# Mutating a nanobody against a bacterial ABM domain-containing protein

One glutamate stood out at the binding site of this bacterial ABM domain-containing protein. It sat on a helix, where three side chains of the starting nanobody converged on it. Every structure and outcome described here came from computation, and none was measured at the bench.

Target sequence: MVVKVMIKRKIKEGKAREVFALLNKFRSDAMNQRGYISGETLINHDDPMEILVVSMWQGMENWLKWKENPERLANETLLEKWLEGPTTYVSYVYSTYYAQFAKKK

Starting nanobody: QVQLVESGGGLVQAGGSLRLSCAASGSISSANVMGWYRQAPGKQRELVATITTSGITNYADSVKGRFTISRDNAKNTVYLQMNSLKPEDTAVYYCRHKDYSGSISIAYWGQGTQVTVSS

The two are predicted to dock like this:
């Protein structure tokens, strides 16, 4: 079941260059992971300090394996000094799967 | 819930050494990063050193070559060996355990231990 993952980060003023450099590395590394489909990096139209990464994975297990990868976590820790508050991760499935997904829960 | 117990702080002369320990207990996932942060009076809390469950480390530039972080995963304990201590290392040192297994990463903090380096 394809999963769409939304990763929200808020950048400290003046730190966009540093943050986008690490986000580019995250995307490059993610592209080599099993089950990766696609990724986008978006900027909130009304708050340029709020960044949204949207990625698609063949399954939740593929995303979780990458999310919890130690090299990724080490880089997440380095990124924190340029962020306001914690990173949030939210996973969605397409609504066409609602009956199947809700039953499994 | 993760509980952290810190030990090993104290007063030491410049050039001396200290070893900090922090034991984590409670609901501990395999997807965590442990580390040490410090806060000197009038300054913001800063990263000193972190270590993943696989042993990947990060250090602040100011401590590279003098401080070594290690962990014992079986005991859920992290250590900070601090050598060649300088007066500017004087701060409250905080242990942190950050859990990445959920949809929001959760940071747990120790109460802090004072490290004072006299000249």
């Amino acid at each position: 079941m394809v999963v769409k993952v939304m990763i929200k980060r808020k950048i400290k003023e003046g730190k966009a260059r540093e943050v986008f450099a690490l986000l580019n590395k995250f995307r490059s590394d993610a592209m080599n992971q099993r089950g990766y489909i696609s990724g986008e990096t978006l900027i909130n139209h009304d708050d340029p300090m709020e960044i949204l990464v949207v990625s698609m994975w063949q399954g939740m297990e593929n995303w979780l394996k990458w999310k919890e990868n130690p090299e990724r976590l080490a880089n997440e820790t380095l990124l924190e000094k340029w962020l306001e508050g914690p990173t949030t991760y939210v996973s969605y499935v397409y609504s066409t799967y609602y009956a199947q997904f809700a039953k499994k829960k | 819930q993760v509980q952290l117990v810190e030990s090993g702080g104290g007063l030491v002369q410049a050039g001396g050494s200290l070893r900090l320990s922090c034991a984590a207990s409670g609901s501990i996932s395999s997807a965590n990063v442990m580390g040490w942060y410090r806060q000197a009076p009038g300054k913001q809390r800063e990263l000193v050193a972190t270590i993943t469950t696989s042993g990947i480390t990060n250090y602040a530039d100011s401590v590279k070559g003098r401080f070594t972080i290690s962990r014992d995963n079986a005991k859920n304990t992290v250590y900070l060996q601090m050598n060649s201590l300088k007066p500017e290392d004087t701060a409250v040192y905080y242990c942190r355990h950050k859990d990445y297994s959920g949809s929001i990463s959760i940071a747990y903090w120790g109460q802090g231990t004072q490290v004072t380096v006299s000249s």

Residues are numbered sequentially along each chain, without an antibody numbering scheme. The glutamate, the target's Glu80, formed salt bridges with the nanobody's Arg96 and Lys98 and a hydrogen bond with its Tyr100. The nanobody's CDR1 and CDR2 loops lay against the helical stretch from Glu68 to Leu78, while CDR3 also reached the target's Lys67 and the strand residue Tyr89. Each variant was made from the best design so far and compared with it.

## S54F

Ser54, in CDR2, rested against the target's Pro70. With phenylalanine in its place, binding was predicted to be looser, and serine stayed.

Phe54 still touched only Pro70. Aromatic rings often stack well on proline, but this one found no additional partner, so its bulk may have been a burden.

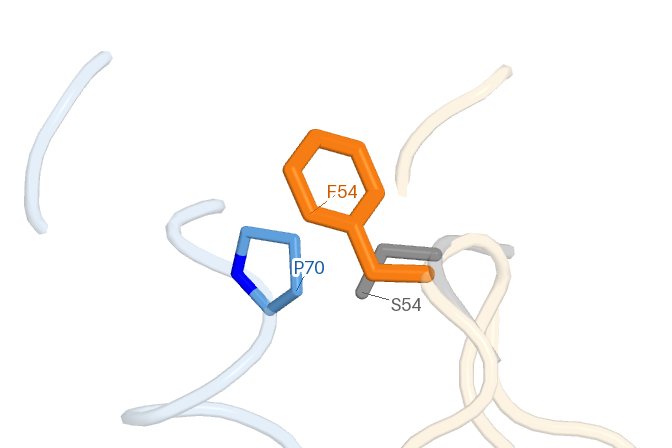
S54F beside the target's Pro70, with the old side chain in gray, the new one in orange and target residues in blue. Each close-up shows one of several predicted models, with close polar atoms joined by dashes; the description keeps to bonds found in a majority of the models.

## G102N and S103P

These CDR3 residues both bound through their backbones, Gly102 to the target's Lys67 and Ser103 to the backbone of its Tyr89. Changing them to asparagine and proline brought a large predicted loss of binding, and the pair was dropped.

The variant could not be placed reliably on the target. Proline lacks an amide hydrogen to donate, and replacing glycine restricts a loop's shape. Either could have mattered, and their effects cannot be separated.

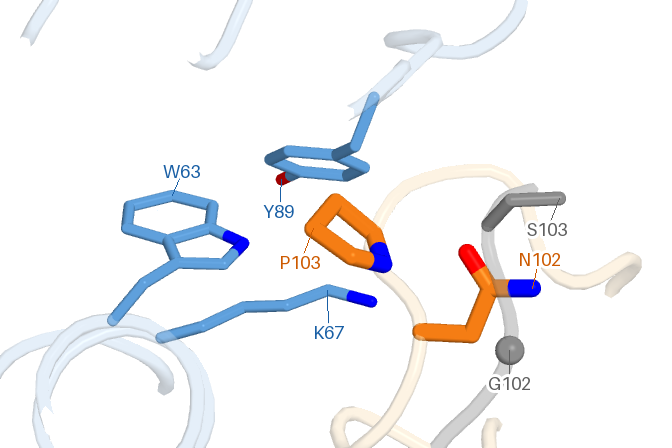
G102N and S103P laid onto the earlier design's pose, with the target's Trp63, Lys67 and Tyr89.

## K98R

Lys98, in CDR3, formed a salt bridge with the target's Glu80. With arginine there, predicted engagement of the target intensified, and this variant became the best design so far.

Arg98 kept the salt bridge and also packed against Glu80, while the nanobody's framework residue Tyr37 gained a hydrogen bond to the same glutamate. Arginine's broad, flat guanidinium group probably fitted this acidic site more fully than lysine's amine.

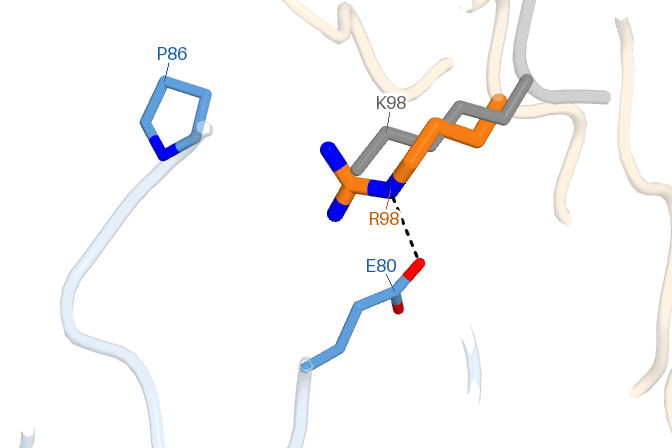
K98R with the target's Glu80 and Pro86.

## R98H

The nanobody's Arg98, now both packed against and paired with the target's Glu80, was changed to histidine. This greatly weakened predicted binding, so arginine remained.

His98 offered Glu80 only a hydrogen bond. Histidine is shorter and mostly uncharged at neutral pH, which suggests that the position needed both reach and positive charge.

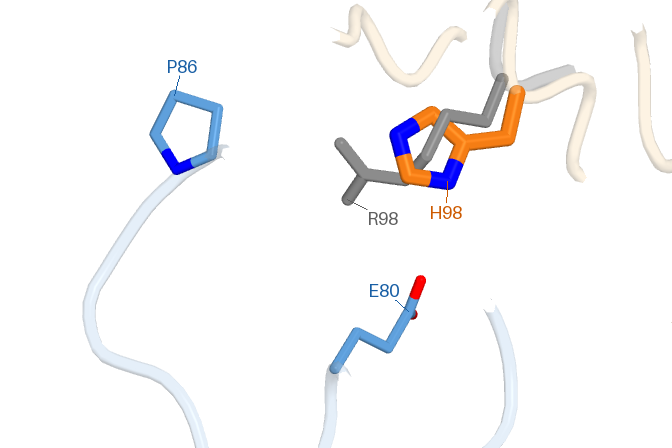
R98H with the target's Glu80 and Pro86.

## I104R

Ile104, in CDR3, lay against Pro86 in a target loop. The arginine variant was predicted to bind less tightly and was set aside.

Arg104 touched both Pro86 and Thr88 of the target. However, the nanobody's Tyr37 lost its hydrogen bond to Glu80, and its Ser105 lost both of its bonds to the target's Thr87 backbone. The extra contact apparently did not repay the disturbance.

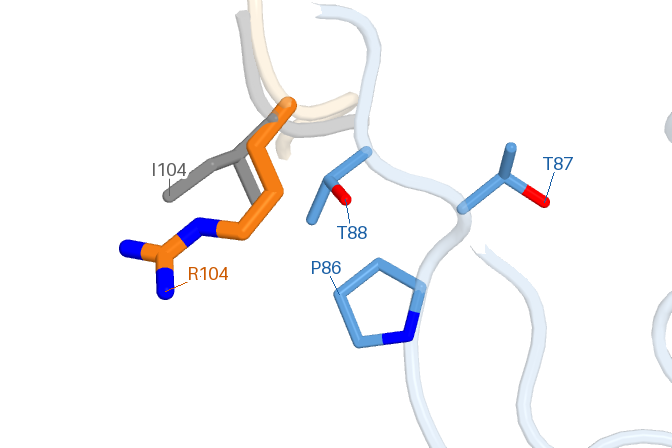
I104R with the target's Pro86, Thr87 and Thr88.

## N58V

Asn58, in CDR2, hydrogen-bonded to the backbone of the target's Ala74 and leaned on Leu78. Exchanging it for valine improved predicted binding, and N58V was carried forward alongside K98R.

Val58 gave up the hydrogen bond but packed against Ala74, Thr77 and Leu78. This patch of helix is largely nonpolar, so a compact hydrophobic side chain probably suited it better than an amide.

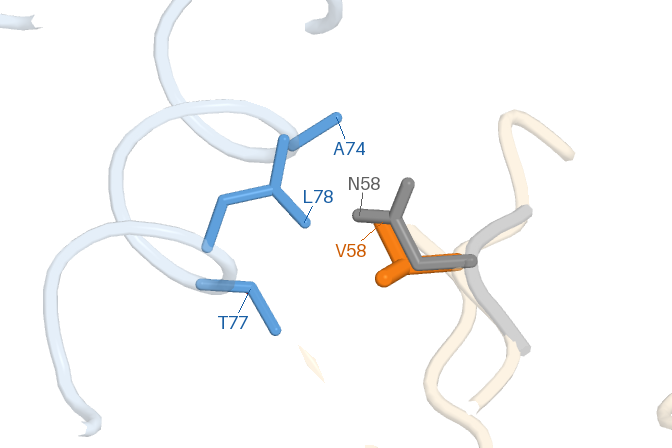
N58V with the target's Ala74, Thr77 and Leu78.

## A31R

Ala31, in CDR1, sat against the target's Glu68. With arginine in its place, predicted engagement waned sharply, and alanine was retained.

No trustworthy binding arrangement emerged. A neighboring glutamate might seem to invite arginine, but a salt bridge needs room and suitable geometry, which this position may have lacked.

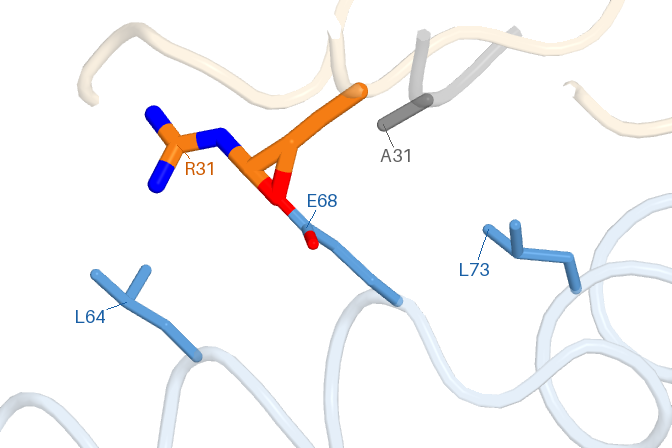
A31R with the target's Leu64, Glu68 and Leu73.

## V58Y

The nanobody's Val58, which covered the target's Ala74, Thr77 and Leu78, was changed to tyrosine. The mutation severely weakened predicted binding and was discarded.

Tyr58 kept only the Leu78 contact, although the nanobody's Val33 now reached Thr77. The ring was probably too large to settle against the helix as valine had.

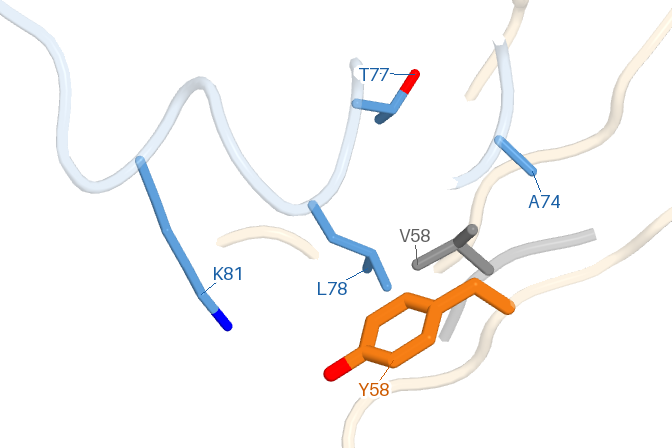
V58Y with the target's Ala74, Thr77, Leu78 and Lys81.

## S54T and S103E

Ser54 in CDR2 touched the target's Pro70, and Ser103 in CDR3 paired backbone to backbone with its Tyr89. With threonine and glutamate respectively, binding was predicted to be tighter, and both mutations joined the best design so far.

Thr54 and Glu103 made the same contacts as the serines, so the contacts did not explain the gain. Neither mutation was tried alone, and neither can be given the credit.

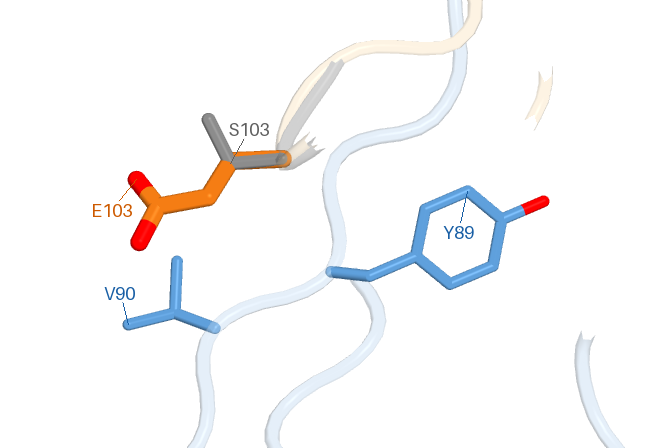
S103E with the target's Tyr89 and Val90.

## G102Y

Gly102, whose backbone bonded to the target's Lys67, was replaced with tyrosine in CDR3. The computed result was a loss of binding, so glycine stayed.

The Lys67 bond survived, and the nanobody's Ile104 gained contact with the target's Thr88. But Arg98 no longer packed against Glu80, and Ser105 lost both bonds to Thr87. Adding a side chain here may have shifted the rest of the loop.

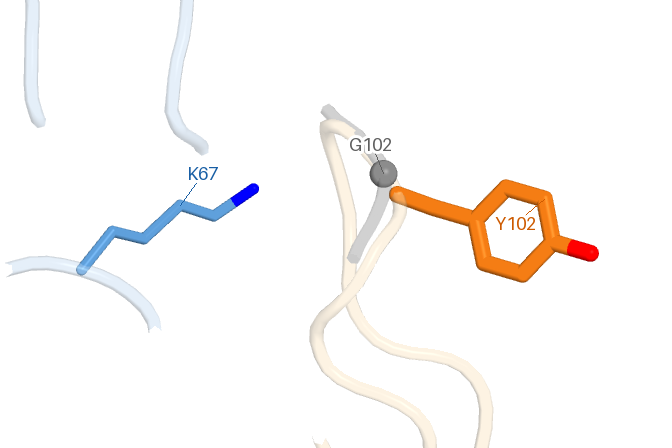
G102Y with the target's Lys67.

## S105L

Ser105, in CDR3, held the backbone of the target's Thr87 with two hydrogen bonds, one from its own backbone and one from its side chain. With leucine there, predicted engagement fell steeply, and the mutation was not kept.

The modelled complex was too uncertain to interpret. Leucine removes the hydroxyl and adds bulk, and either change could have disrupted this close approach.

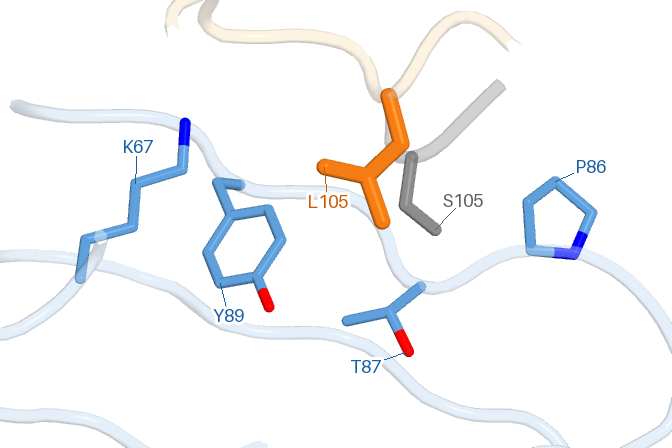
S105L with the target's Lys67, Pro86, Thr87 and Tyr89.

## S101L

Ser101, in CDR3, only grazed the target's Lys67 and Glu68. Substituting leucine greatly weakened predicted binding, and serine was retained.

The prediction did not settle on a dependable complex. The nanobody's flanking Tyr100 and Gly102 both bonded to Lys67 through their backbones, so a bulky hydrophobic residue between them may have upset that arrangement.

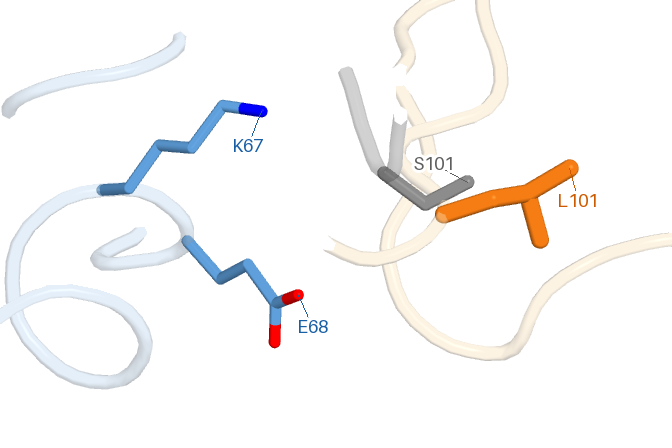
S101L with the target's Lys67 and Glu68.

## S105T

The nanobody's Ser105, doubly bonded to the target's Thr87, was changed to threonine, which keeps a hydroxyl and adds a methyl group. Binding was predicted to be far looser, and the variant was dropped.

Thr105 kept both bonds and added contact with the target's Tyr89, but the nanobody's Tyr100 lost its hydrogen bond to Glu80. Together with the leucine result, this suggests that space was tight enough for even a methyl group to disturb the loop.

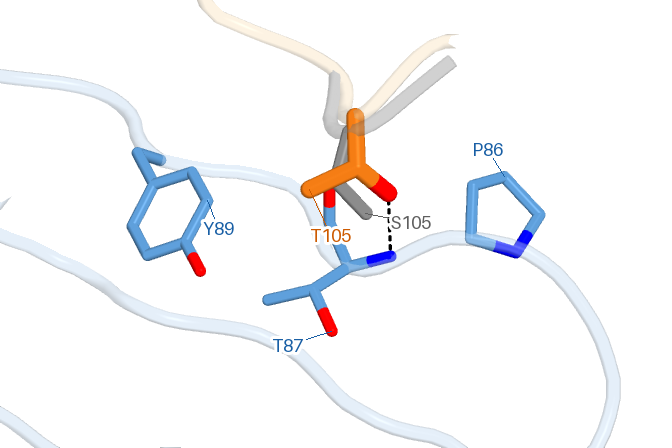
S105T with the target's Pro86, Thr87 and Tyr89.

## S105R

The same CDR3 serine, still bonded to the target's Thr87 backbone, was replaced with arginine. A large loss of binding was predicted, and Ser105 remained.

This variant had no reliable placement on the target. Three chemically different replacements, all larger than serine, had now fared poorly, pointing to size as the likely constraint.

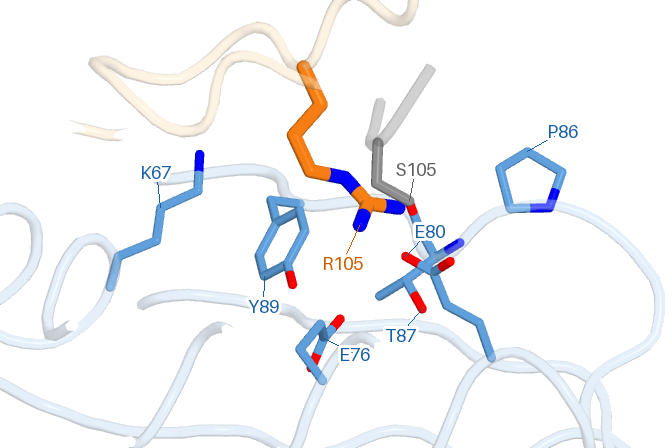
S105R with the target's Lys67, Glu76, Glu80, Pro86, Thr87 and Tyr89.

## V58T

In the best design so far, the nanobody's Val58 packed against the target's Ala74 and Leu78. With threonine there, predicted engagement waned, so valine stayed.

Thr58 merely brushed Leu78. Threonine has nearly valine's shape but swaps a methyl for a hydroxyl, so the comparison suggests that nonpolar character mattered here as well as size.

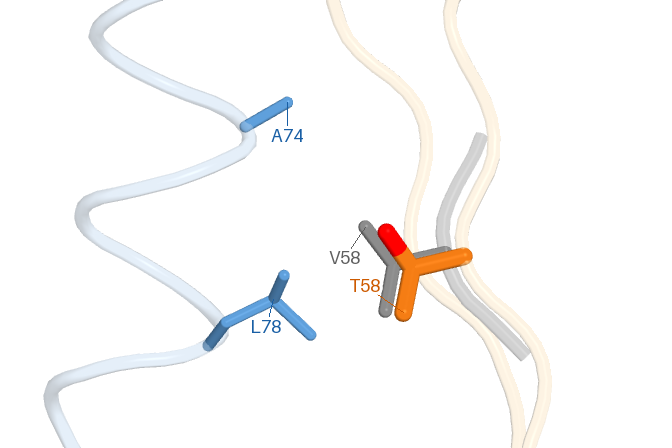
V58T with the target's Ala74 and Leu78.

## R98V and E103R

In CDR3, Arg98 packed against the target's Glu80 and formed a salt bridge with it, while Glu103 paired with the Tyr89 backbone. Changing them to valine and arginine respectively weakened predicted binding by a wide margin, and neither was kept.

Val98 scarcely reached Glu80, and the nanobody's Tyr37 lost its bond to that glutamate. Arg103 preserved the backbone pairing, and the nanobody's Val33 gained contact with Thr77. Losing the salt bridge is a plausible cause, consistent with R98H, but the charge reversal at position 103 may also have contributed.

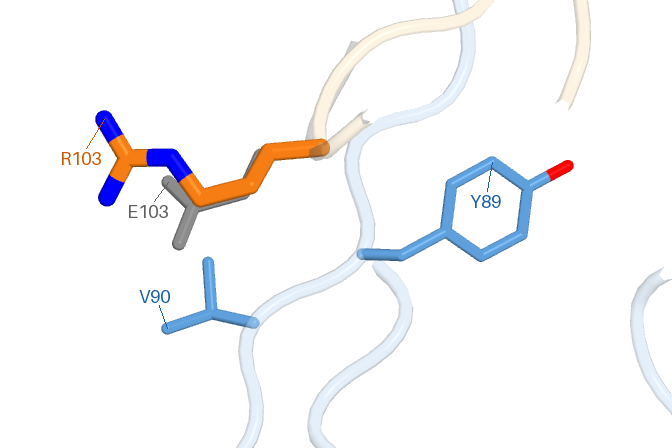
E103R with the target's Tyr89 and Val90.

## The resulting design

The best design overall carried S54T, N58V, K98R and S103E. It was predicted to bind far better than the starting nanobody, and its interface was modelled with confidence.

Final nanobody: QVQLVESGGGLVQAGGSLRLSCAASGSISSANVMGWYRQAPGKQRELVATITTTGITVYADSVKGRFTISRDNAKNTVYLQMNSLKPEDTAVYYCRHRDYSGEISIAYWGQGTQVTVSS

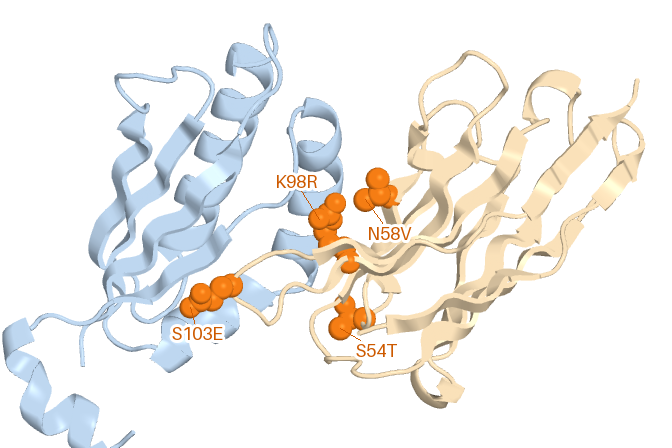
The whole final complex, with the target in pale blue, the nanobody in pale orange and the side chains that differ from the start as orange spheres.

## What this target wants from a binder

The predictions favored surrounding the target's Glu80 with salt bridges from the binder's Arg96 and Arg98 and hydrogen bonds from its Tyr37 and Tyr100. At position 98, arginine was preferred to lysine, and variants with shorter, uncharged residues fared much worse.

Along the helix, they favored a compact nonpolar residue at binder position 58, where valine covered the target's Ala74 and Leu78 and outperformed asparagine, threonine and tyrosine. Small residues suited position 31 beside the target's Glu68 and position 54 beside its Pro70.

CDR3 held the target's Lys67, Thr87 and Tyr89 largely through backbone hydrogen bonds. Here the predictions favored keeping Ser101, Gly102, Ile104 and especially Ser105, with Glu103 supported only in combination with Thr54. They argued against bulk at positions 101, 102 and 105, and against new contacts gained at the expense of the bonds to Glu80 or Thr87.